Side-chain swaps in a minibinder against NsrR

The target was the HTH-type transcriptional repressor NsrR from Clostridia.

Target sequence: MKRKDNNSGFFLFWRGAIMQLKITTDYAIRIVYYLACRGEVITASELAYELKIPESYIPKITKKLKEANIITACEGIKGGYSLVKKTEDISLFDIISSTEVTMKLNRCLEEDGFCSRNATEHCKVHKILLDVQQTYDNLLKGIKVSEIIKPDADELSE

Starting binder sequence: GFTRRQIEEQMEMFFDILEDTDDPKIRQKAVRELEAKYREVREENDPEMIELIEKYYKEFRERFNQ

The predicted pose of the binder on its target:
Amino acid sequence: MKRKDNNSGFFLFWRGAIMQLKITTDYAIRIVYYLACRGEVITASELAYELKIPESYIPKITKKLKEANIITACEGIKGGYSLVKKTEDISLFDIISSTEVTMKLNRCLEEDGFCSRNATEHCKVHKILLDVQQTYDNLLKGIKVSEIIKPDADELSE
Amino acid sequence: GFTRRQIEEQMEMFFDILEDTDDPKIRQKAVRELEAKYREVREENDPEMIELIEKYYKEFRERFNQ
């Protein structure tokens, strides 16, 4: 079954079995997108209501986004969350890497995952997977939140 | 309707929250939201999904003294 929320477009480039983001990552992207569109401090209750995220999930997700220096918690009369960085300084890679356990597409690309198989075979397959990994990382790093929040009518002003 | 994956991910997220939080307000919201999800799944009258959500609800009550 296809997801109804595939409007984001940035999940569409590869829908193979190797690319399925966790629910927390999906929610983190929604939160950052909404904060960027609003440009102001937004309460946890509003995030939950507008983004259809259970409110009890919000602190767990925002903790990760705070640890990655993408958002800050604002105290005071209203309370809530806002972006710490300008939208042109936040990449999709930054958001996804804040909530995923690993960005590596294959176990052998992890620092501790190098195996003892034949070095010649590992060099060829390993090198190919490194090239795929680098392309994947660079694509995500090149997608900035500022580009995502532009209205469709704004394509004439780019 | 609900898919097996949707139910599994949502319920496991509630369990993670209940294990990790010391804040009684967050715990109370998680319990209420978990129970609301339980009712929503049962109201759709899909026997396979009901069996799944009943398994999670039983584990919830046993693990978190509910």
């Amino acid at each position: 079954m296809k997801r109804k929320d595939n409007n984001s477009g940035f999940f569409l480039f590869w829908r193979g079995a190797i690319m399925q983001l966790k629910i927390t990552t999906d929610y983190a992207i929604r939160i950052v997108y909404y904060l960027a569109c609003r440009g102001e401090v937004i309460t946890a209750s509003e995030l939950a209501y507008e983004l259809k995220i259970p409110e009890s999930y919000i602190p767990k997700i925002t903790k990760k986004l705070k640890e990655a220096n993408i958002i800050t918690a604002c105290e005071g009369i209203k309370g809530g969350y806002s972006l710490v960085k300008k939208t042109e300084d936040i990449s999709l890679f930054d958001i996804i890497s804040s909530t995923e356990v690993t960005m590596k597409l294959n176990r052998c690309l992890e620092e501790d995952g190098f195996c003892s198989r034949n070095a010649t075979e590992h060099c060829k397959v390993h090198k190919i997977l490194l090239d795929v990994q680098q392309t994947y990382d660079n694509l995500l790093k090149g997608i900035k939140v500022s580009e995502i929040i532009k209205p469709d009518a704004d394509e004439l002003s780019e | 309707g609900f898919t097996r994956r949707q139910i599994e991910e949502q319920m496991e997220m509630f369990f993670d929250i209940l294990e990790d939080t010391d804040d009684p307000k967050i715990r109370q919201k998680a319990v209420r939201e978990l129970e609301a999800k339980y009712r929503e799944v049962r109201e759709e009258n899909d026997p396979e999904m009901i069996e799944l959500i009943e398994k999670y609800y039983k584990e919830f009550r046993e693990r978190f003294n509910q």

All structures and binding outcomes described here were computed predictions, and none was measured.

The first step changed binder glutamate 33 to threonine. On helix 2, Glu33 had rested against the target's Pro54 and hydrogen-bonded to the backbone of Glu55 and Ser56 and to the Ser56 side chain. Predicted affinity fell sharply, and the starting design was retained. The variant had no reliable placement on the target, possibly because threonine was too short to reach those partners.

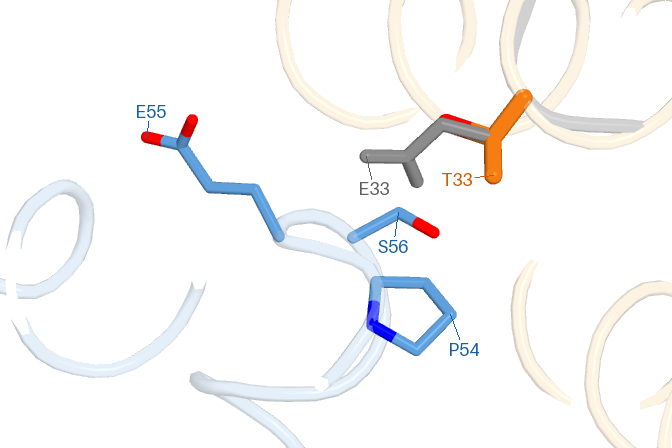
Glutamate 33 to threonine, overlaid on the earlier pose, with the old side chain gray, the new one orange, and target Pro54, Glu55 and Ser56 blue. Each close-up shows one of several predicted models, with close polar atoms joined by dashes; the text counts only contacts that most of the models share.

Step 2 changed arginine 5 to asparagine, glutamine 10 to glutamate, isoleucine 26 to valine and alanine 30 to histidine. On helix 1, Arg5 had hydrogen-bonded to target Gln20, and the Gln10 backbone to target Tyr57. On helix 2, Ile26 and Ala30 had only grazed the target around Ser56. The set was predicted to weaken binding greatly and was dropped. No dependable complex emerged, and no single swap could be blamed.

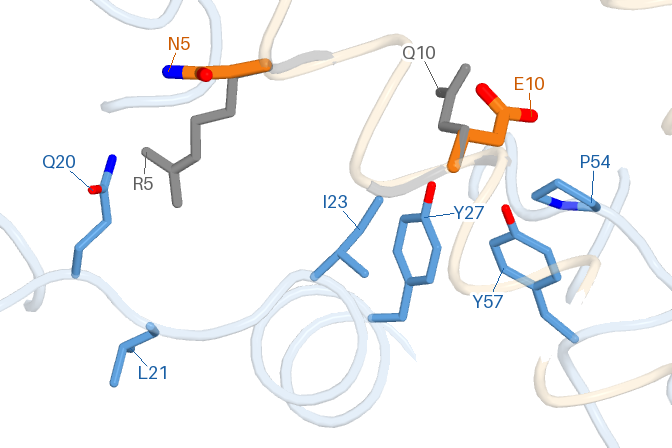
Arginine 5 to asparagine and glutamine 10 to glutamate, overlaid near target Gln20, Leu21, Ile23, Tyr27, Pro54 and Tyr57.

Step 3 combined arginine 5 to histidine, glutamate 9 to leucine, phenylalanine 14 to leucine and isoleucine 26 to valine. Alongside the Arg5 and Ile26 contacts, Glu9 had lain against target Ile23, and Phe14 against target Pro54 and Tyr57. Predicted affinity was far lower, and the swaps were discarded. The binder's position became uncertain, perhaps partly through loss of the aromatic ring at position 14.

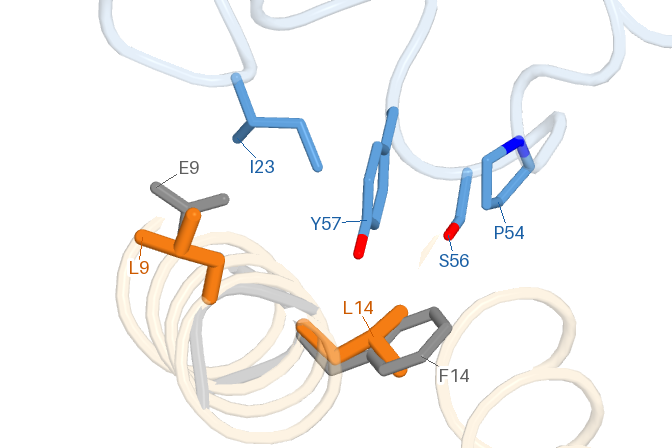
Glutamate 9 to leucine and phenylalanine 14 to leucine, overlaid near target Ile23, Pro54, Ser56 and Tyr57.

Step 4 paired glutamine 10 to glutamate with isoleucine 17 to phenylalanine. Both old residues had contacted target Tyr57 from helix 1, and Ile17 had also met target Ser56. The pair was predicted to be very harmful and was not kept. With no credible complex to inspect, the added charge and the bulkier ring both remained possible causes.

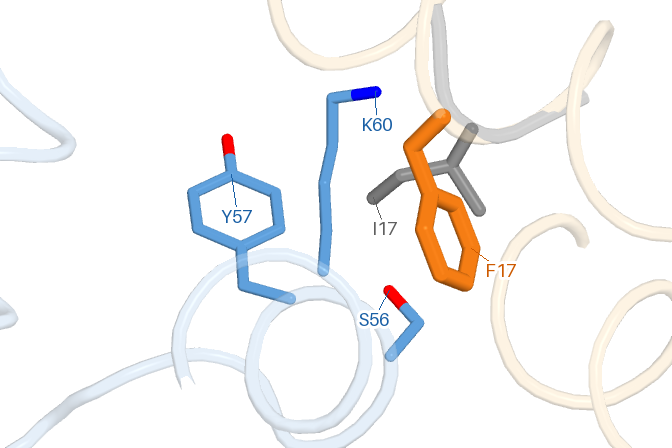
Isoleucine 17 to phenylalanine, overlaid near target Ser56, Tyr57 and Lys60.

Step 5 changed methionine 13 to threonine on helix 1, where Met13 had touched target Thr24, Tyr57 and Lys60. Predicted affinity rose, making this the best design so far. Thr13 kept the Tyr57 and Lys60 contacts but left Thr24. Binder Ile26 now pressed against target Ser56, while binder Asp20 lost its salt bridge to Lys60. The shorter side chain may have let the helices settle more favorably.

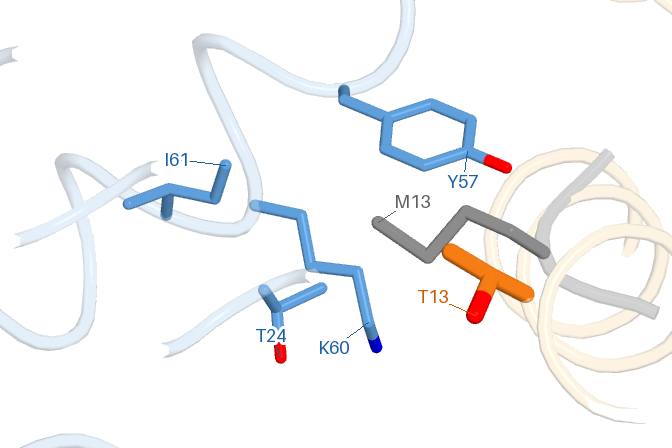
Methionine 13 to threonine, with target Thr24, Tyr57, Lys60 and Ile61.

Step 6 changed phenylalanine 14 to tryptophan, isoleucine 17 to methionine, alanine 30 to lysine and glutamate 33 to glutamine. The old residues had all faced the target stretch from Pro54 to Tyr57. Predicted affinity fell far below that of the Thr13 design, which stayed in place. The variant found no convincing fit, and either crowding by larger side chains or loss of the Glu33 carboxylate could have contributed.

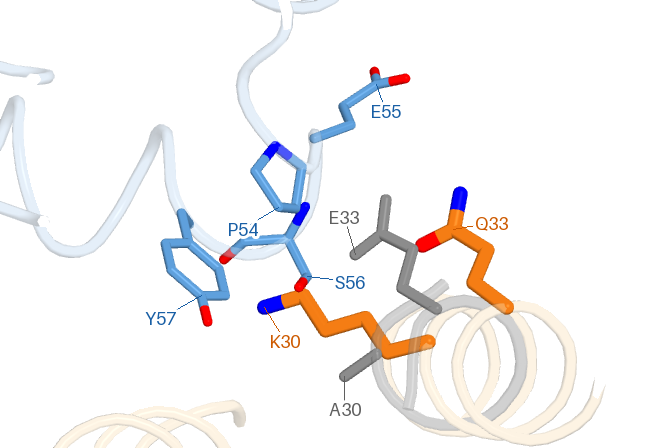
Glutamate 33 to glutamine and alanine 30 to lysine, overlaid near target Pro54, Glu55, Ser56 and Tyr57.

Step 7 changed glutamate 9 to isoleucine, phenylalanine 14 to methionine, isoleucine 26 to leucine and lysine 29 to histidine. Glu9 had touched target Lys22 and Ile23 and hydrogen-bonded to the latter's backbone. Phe14 had met target Tyr57, Ile26 target Ser56 and Pro59, and Lys29 target Glu55. The combination was predicted to weaken binding severely and was rejected. Its contacts could not be assigned, although isoleucine's side chain could not have replaced the Glu9 hydrogen bond.

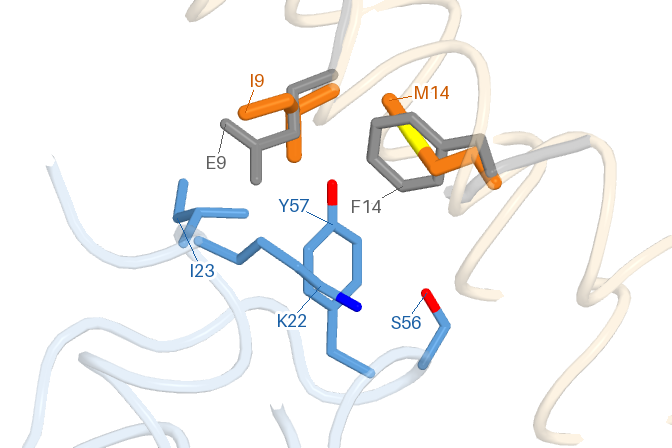
Glutamate 9 to isoleucine and phenylalanine 14 to methionine, overlaid near target Lys22, Ile23, Ser56 and Tyr57.

Step 8 made one swap, lysine 29 to histidine. Lys29 had reached from helix 2 to form a salt bridge with target Glu55. Predicted affinity dropped steeply, so lysine stayed. No trustworthy arrangement was obtained, probably because histidine, shorter and mostly uncharged, could not sustain the ion pair.

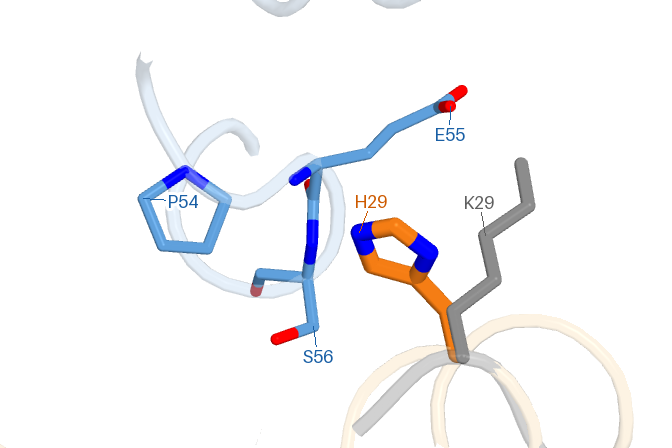
Lysine 29 to histidine, overlaid near target Pro54, Glu55 and Ser56.

Step 9 changed glutamine 10 to histidine and phenylalanine 14 to tyrosine. Gln10 had touched target Ile23 and bonded through its own backbone to target Tyr57, against which Phe14 lay. The pair was predicted to strengthen binding greatly and gave the best design so far. His10 left Ile23 but kept the backbone bond, adding packing and a side-chain hydrogen bond to Tyr57, while Tyr14 preserved the ring contact. Fuller enclosure of Tyr57 was a likely reason, though the swaps were not separated.

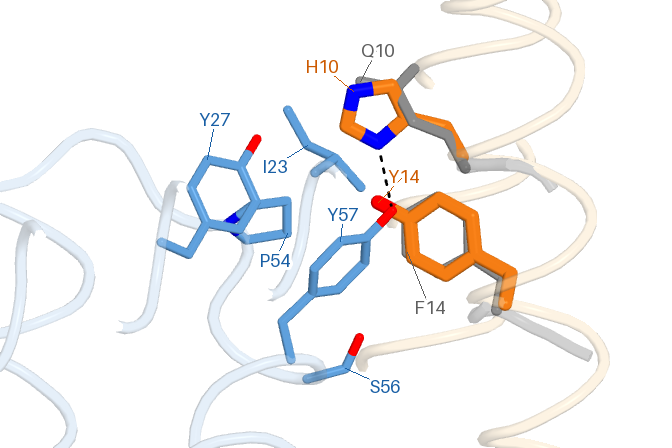
Glutamine 10 to histidine and phenylalanine 14 to tyrosine, with target Ile23, Tyr27, Pro54, Ser56 and Tyr57.

Step 10 changed threonine 13 to alanine and tyrosine 14 to phenylalanine. Both old residues had touched target Tyr57, and Thr13 had also reached target Lys60. Predicted affinity was much lower, and neither swap was kept. The new residues still met Tyr57, but Ala13 fell short of Lys60. That gap, or the loss of either hydroxyl, may have been responsible.

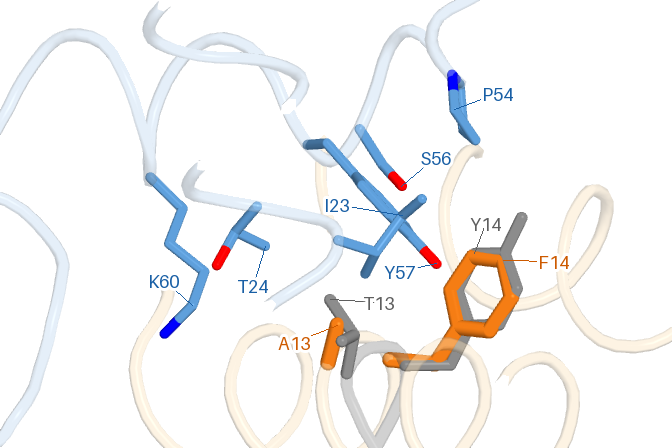
Threonine 13 to alanine and tyrosine 14 to phenylalanine, with target Ile23, Thr24, Pro54, Ser56, Tyr57 and Lys60.

Step 11 changed glutamate 8 to alanine, glutamate 9 to aspartate and aspartate 20 to glutamate on helix 1, and aspartate 23 to serine in a loop. Only Glu9 had held a steady contact, with target Ile23. Predicted affinity was higher, and all four swaps entered the best design so far. Asp9 added contact with target Lys22 and a hydrogen bond to the Ile23 backbone, and Glu20 formed a salt bridge with target Lys60. Binder His10 gained contact with Ile23, Arg5 lost a bond to the target Gln20 backbone, and Ala8 and Ser23 made no lasting contact. Better-matched acid lengths at positions 9 and 20 were a plausible but unisolated cause.

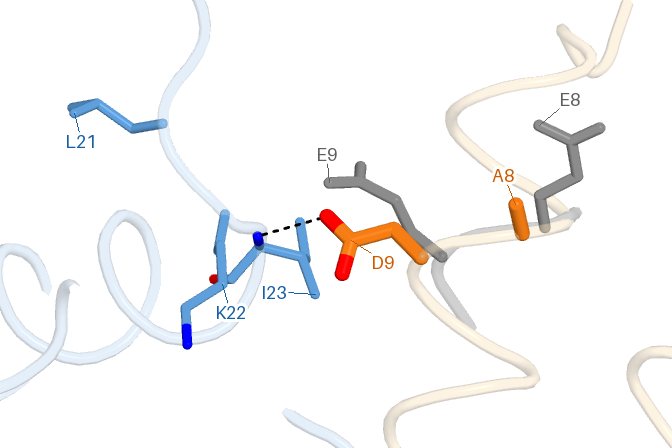
Glutamate 9 to aspartate and glutamate 8 to alanine, with target Leu21, Lys22 and Ile23.

Step 12 changed tyrosine 14 to leucine, replacing a ring that had lain against target Tyr57. The swap was predicted to weaken binding and was set aside. Leu14 still touched Tyr57, but binder His10 lost its packing and backbone bond there, and Arg5 lost its hydrogen bond to target Gln20. The tyrosine thus appeared to help hold helix 1 in position.

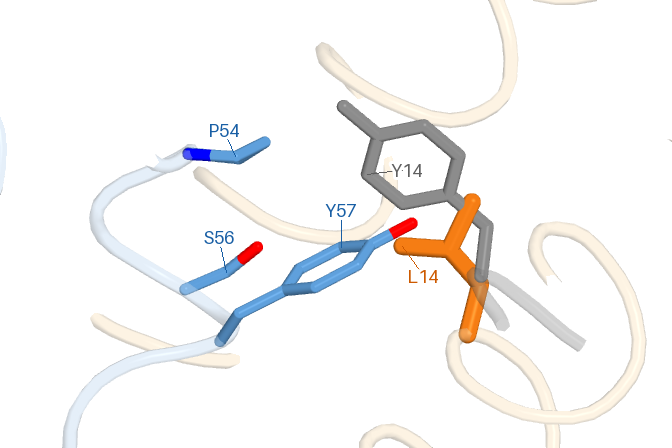
Tyrosine 14 to leucine, with target Pro54, Ser56 and Tyr57.

Step 13 changed threonine 13 to methionine and tyrosine 14 to lysine, at positions that had together covered target Tyr57 and Lys60. Predicted affinity fell heavily, and the pair was dropped. The binder could not be placed with confidence. Methionine had already fared worse than threonine, and lysine probably substituted poorly for a flat ring.

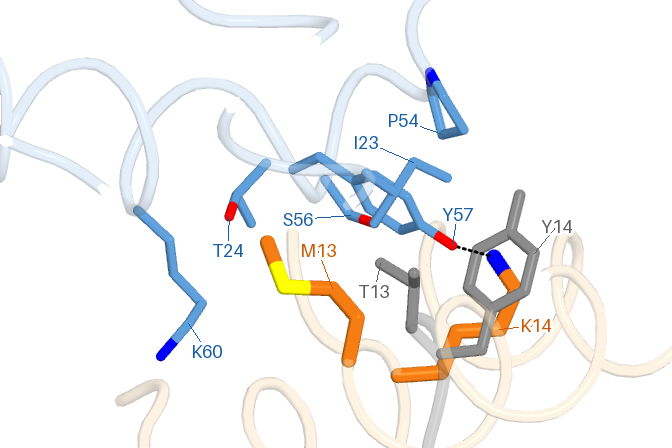
Threonine 13 to methionine and tyrosine 14 to lysine, with target Ile23, Thr24, Pro54, Ser56, Tyr57 and Lys60.

Step 14 changed glutamate 33 to glutamine. Glu33 had bonded to the backbone of target Glu55 and Ser56 while lying near the like charge of Glu55. The swap was predicted to be very harmful, and glutamate remained. Gln33 kept the target Pro54 contact and Ser56 bonds but lost the Glu55 backbone bond, while binder Arg5 regained a bond to the target Gln20 backbone. A carboxylate probably suited the exposed backbone NH groups at the start of this target helix well enough to outweigh the nearby repulsion.

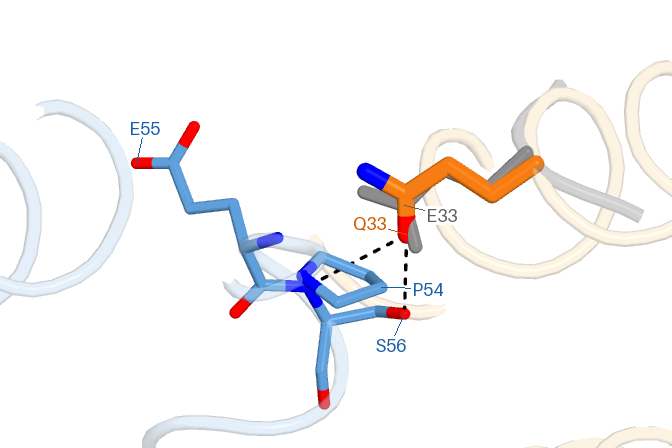
Glutamate 33 to glutamine, with target Pro54, Glu55 and Ser56.

Step 15 changed arginine 5 to valine. Arg5 had leaned on target Gln20 and hydrogen-bonded to it. Predicted affinity was essentially unchanged, and the best design so far kept arginine. Val5 only brushed target Ile18 and Gln20, suggesting that the arginine's contact with this loop contributed little.

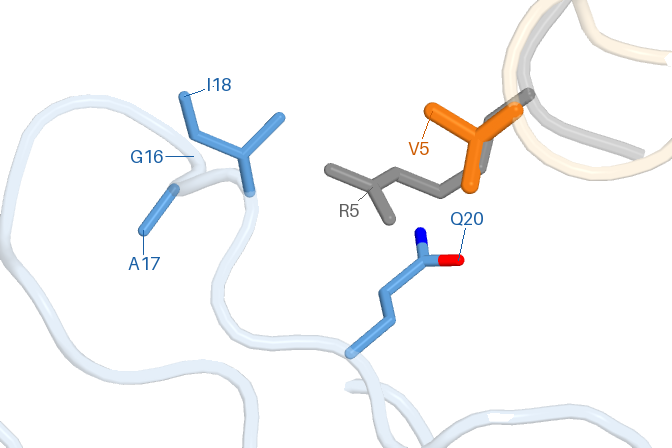
Arginine 5 to valine, with target Gly16, Ala17, Ile18 and Gln20.

Step 16 changed threonine 13 to isoleucine and tyrosine 14 to phenylalanine. Thr13 had contacted target Tyr57 and Lys60, and Tyr14 had contacted Tyr57. Predicted affinity was far lower, and the swaps were discarded. Both new residues met Tyr57, but Ile13 touched target Thr24 in place of Lys60, and binder Ile26 lost its packing against target Ser56. This partly resembled the Met13 arrangement, hinting that bulk at position 13 shifted the binder, although the missing tyrosine hydroxyl could also have mattered.

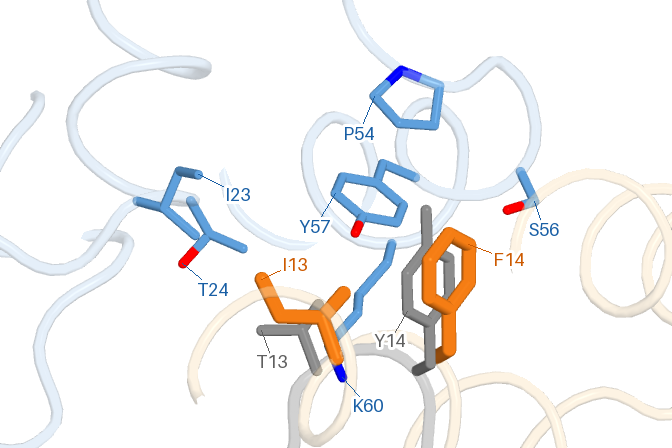
Threonine 13 to isoleucine and tyrosine 14 to phenylalanine, with target Ile23, Thr24, Pro54, Ser56, Tyr57 and Lys60.

Step 17 changed isoleucine 17 to threonine, where Ile17 had nestled against target Ser56 and Tyr57. The swap was predicted to weaken binding greatly and was not adopted. Thr17 only skimmed target Ser56 and Lys60, binder His10 left target Ile23, and the Arg5 hydrogen bond moved to the backbone of target Gln20. The smaller, polar residue probably left a nonpolar packing site underfilled.

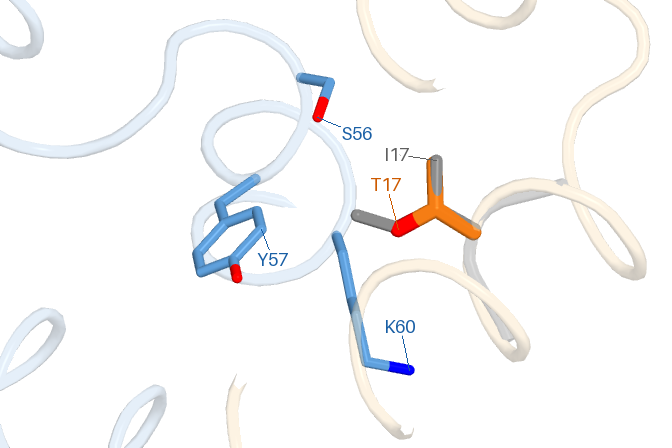
Isoleucine 17 to threonine, with target Ser56, Tyr57 and Lys60.

The best design overall carried the swaps from steps 5, 9 and 11: Ala8, Asp9, His10, Thr13, Tyr14, Glu20 and Ser23. Its interface was confidently modelled, and its predicted affinity was far higher than that of the start.

Final binder sequence: GFTRRQIADHMETYFDILEETDSPKIRQKAVRELEAKYREVREENDPEMIELIEKYYKEFRERFNQ

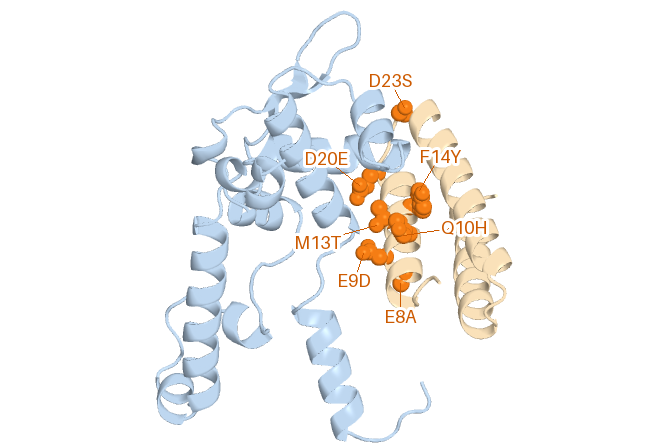
The whole final complex, with the target pale blue, the binder pale orange and side chains that differ from the start as orange spheres.

The predictions favored a binder that surrounded target Tyr57 from helix 1, with a hydrogen-bonding histidine at position 10, a compact threonine at 13, an aromatic tyrosine at 14 and a nonpolar isoleucine at 17. On helix 2, they favored the Glu33 carboxylate against the backbone of target Glu55 and Ser56, and the long, positive Lys29 against the Glu55 side chain. Asp9 beside target Lys22 and Ile23 and Glu20 opposite target Lys60 were also favored, although they, like His10, were introduced only alongside other swaps. Position 5 tolerated valine.

The single swaps that the predictions disfavored were threonine or glutamine at binder position 33, histidine at 29, threonine at 17 and leucine at 14, and methionine fared worse than threonine at 13. Alanine or isoleucine at 13 was disfavored together with phenylalanine at 14. Overall, predicted affinity was highest when the charges at 29 and 33 were preserved and the side chains around target Tyr57 fitted it closely.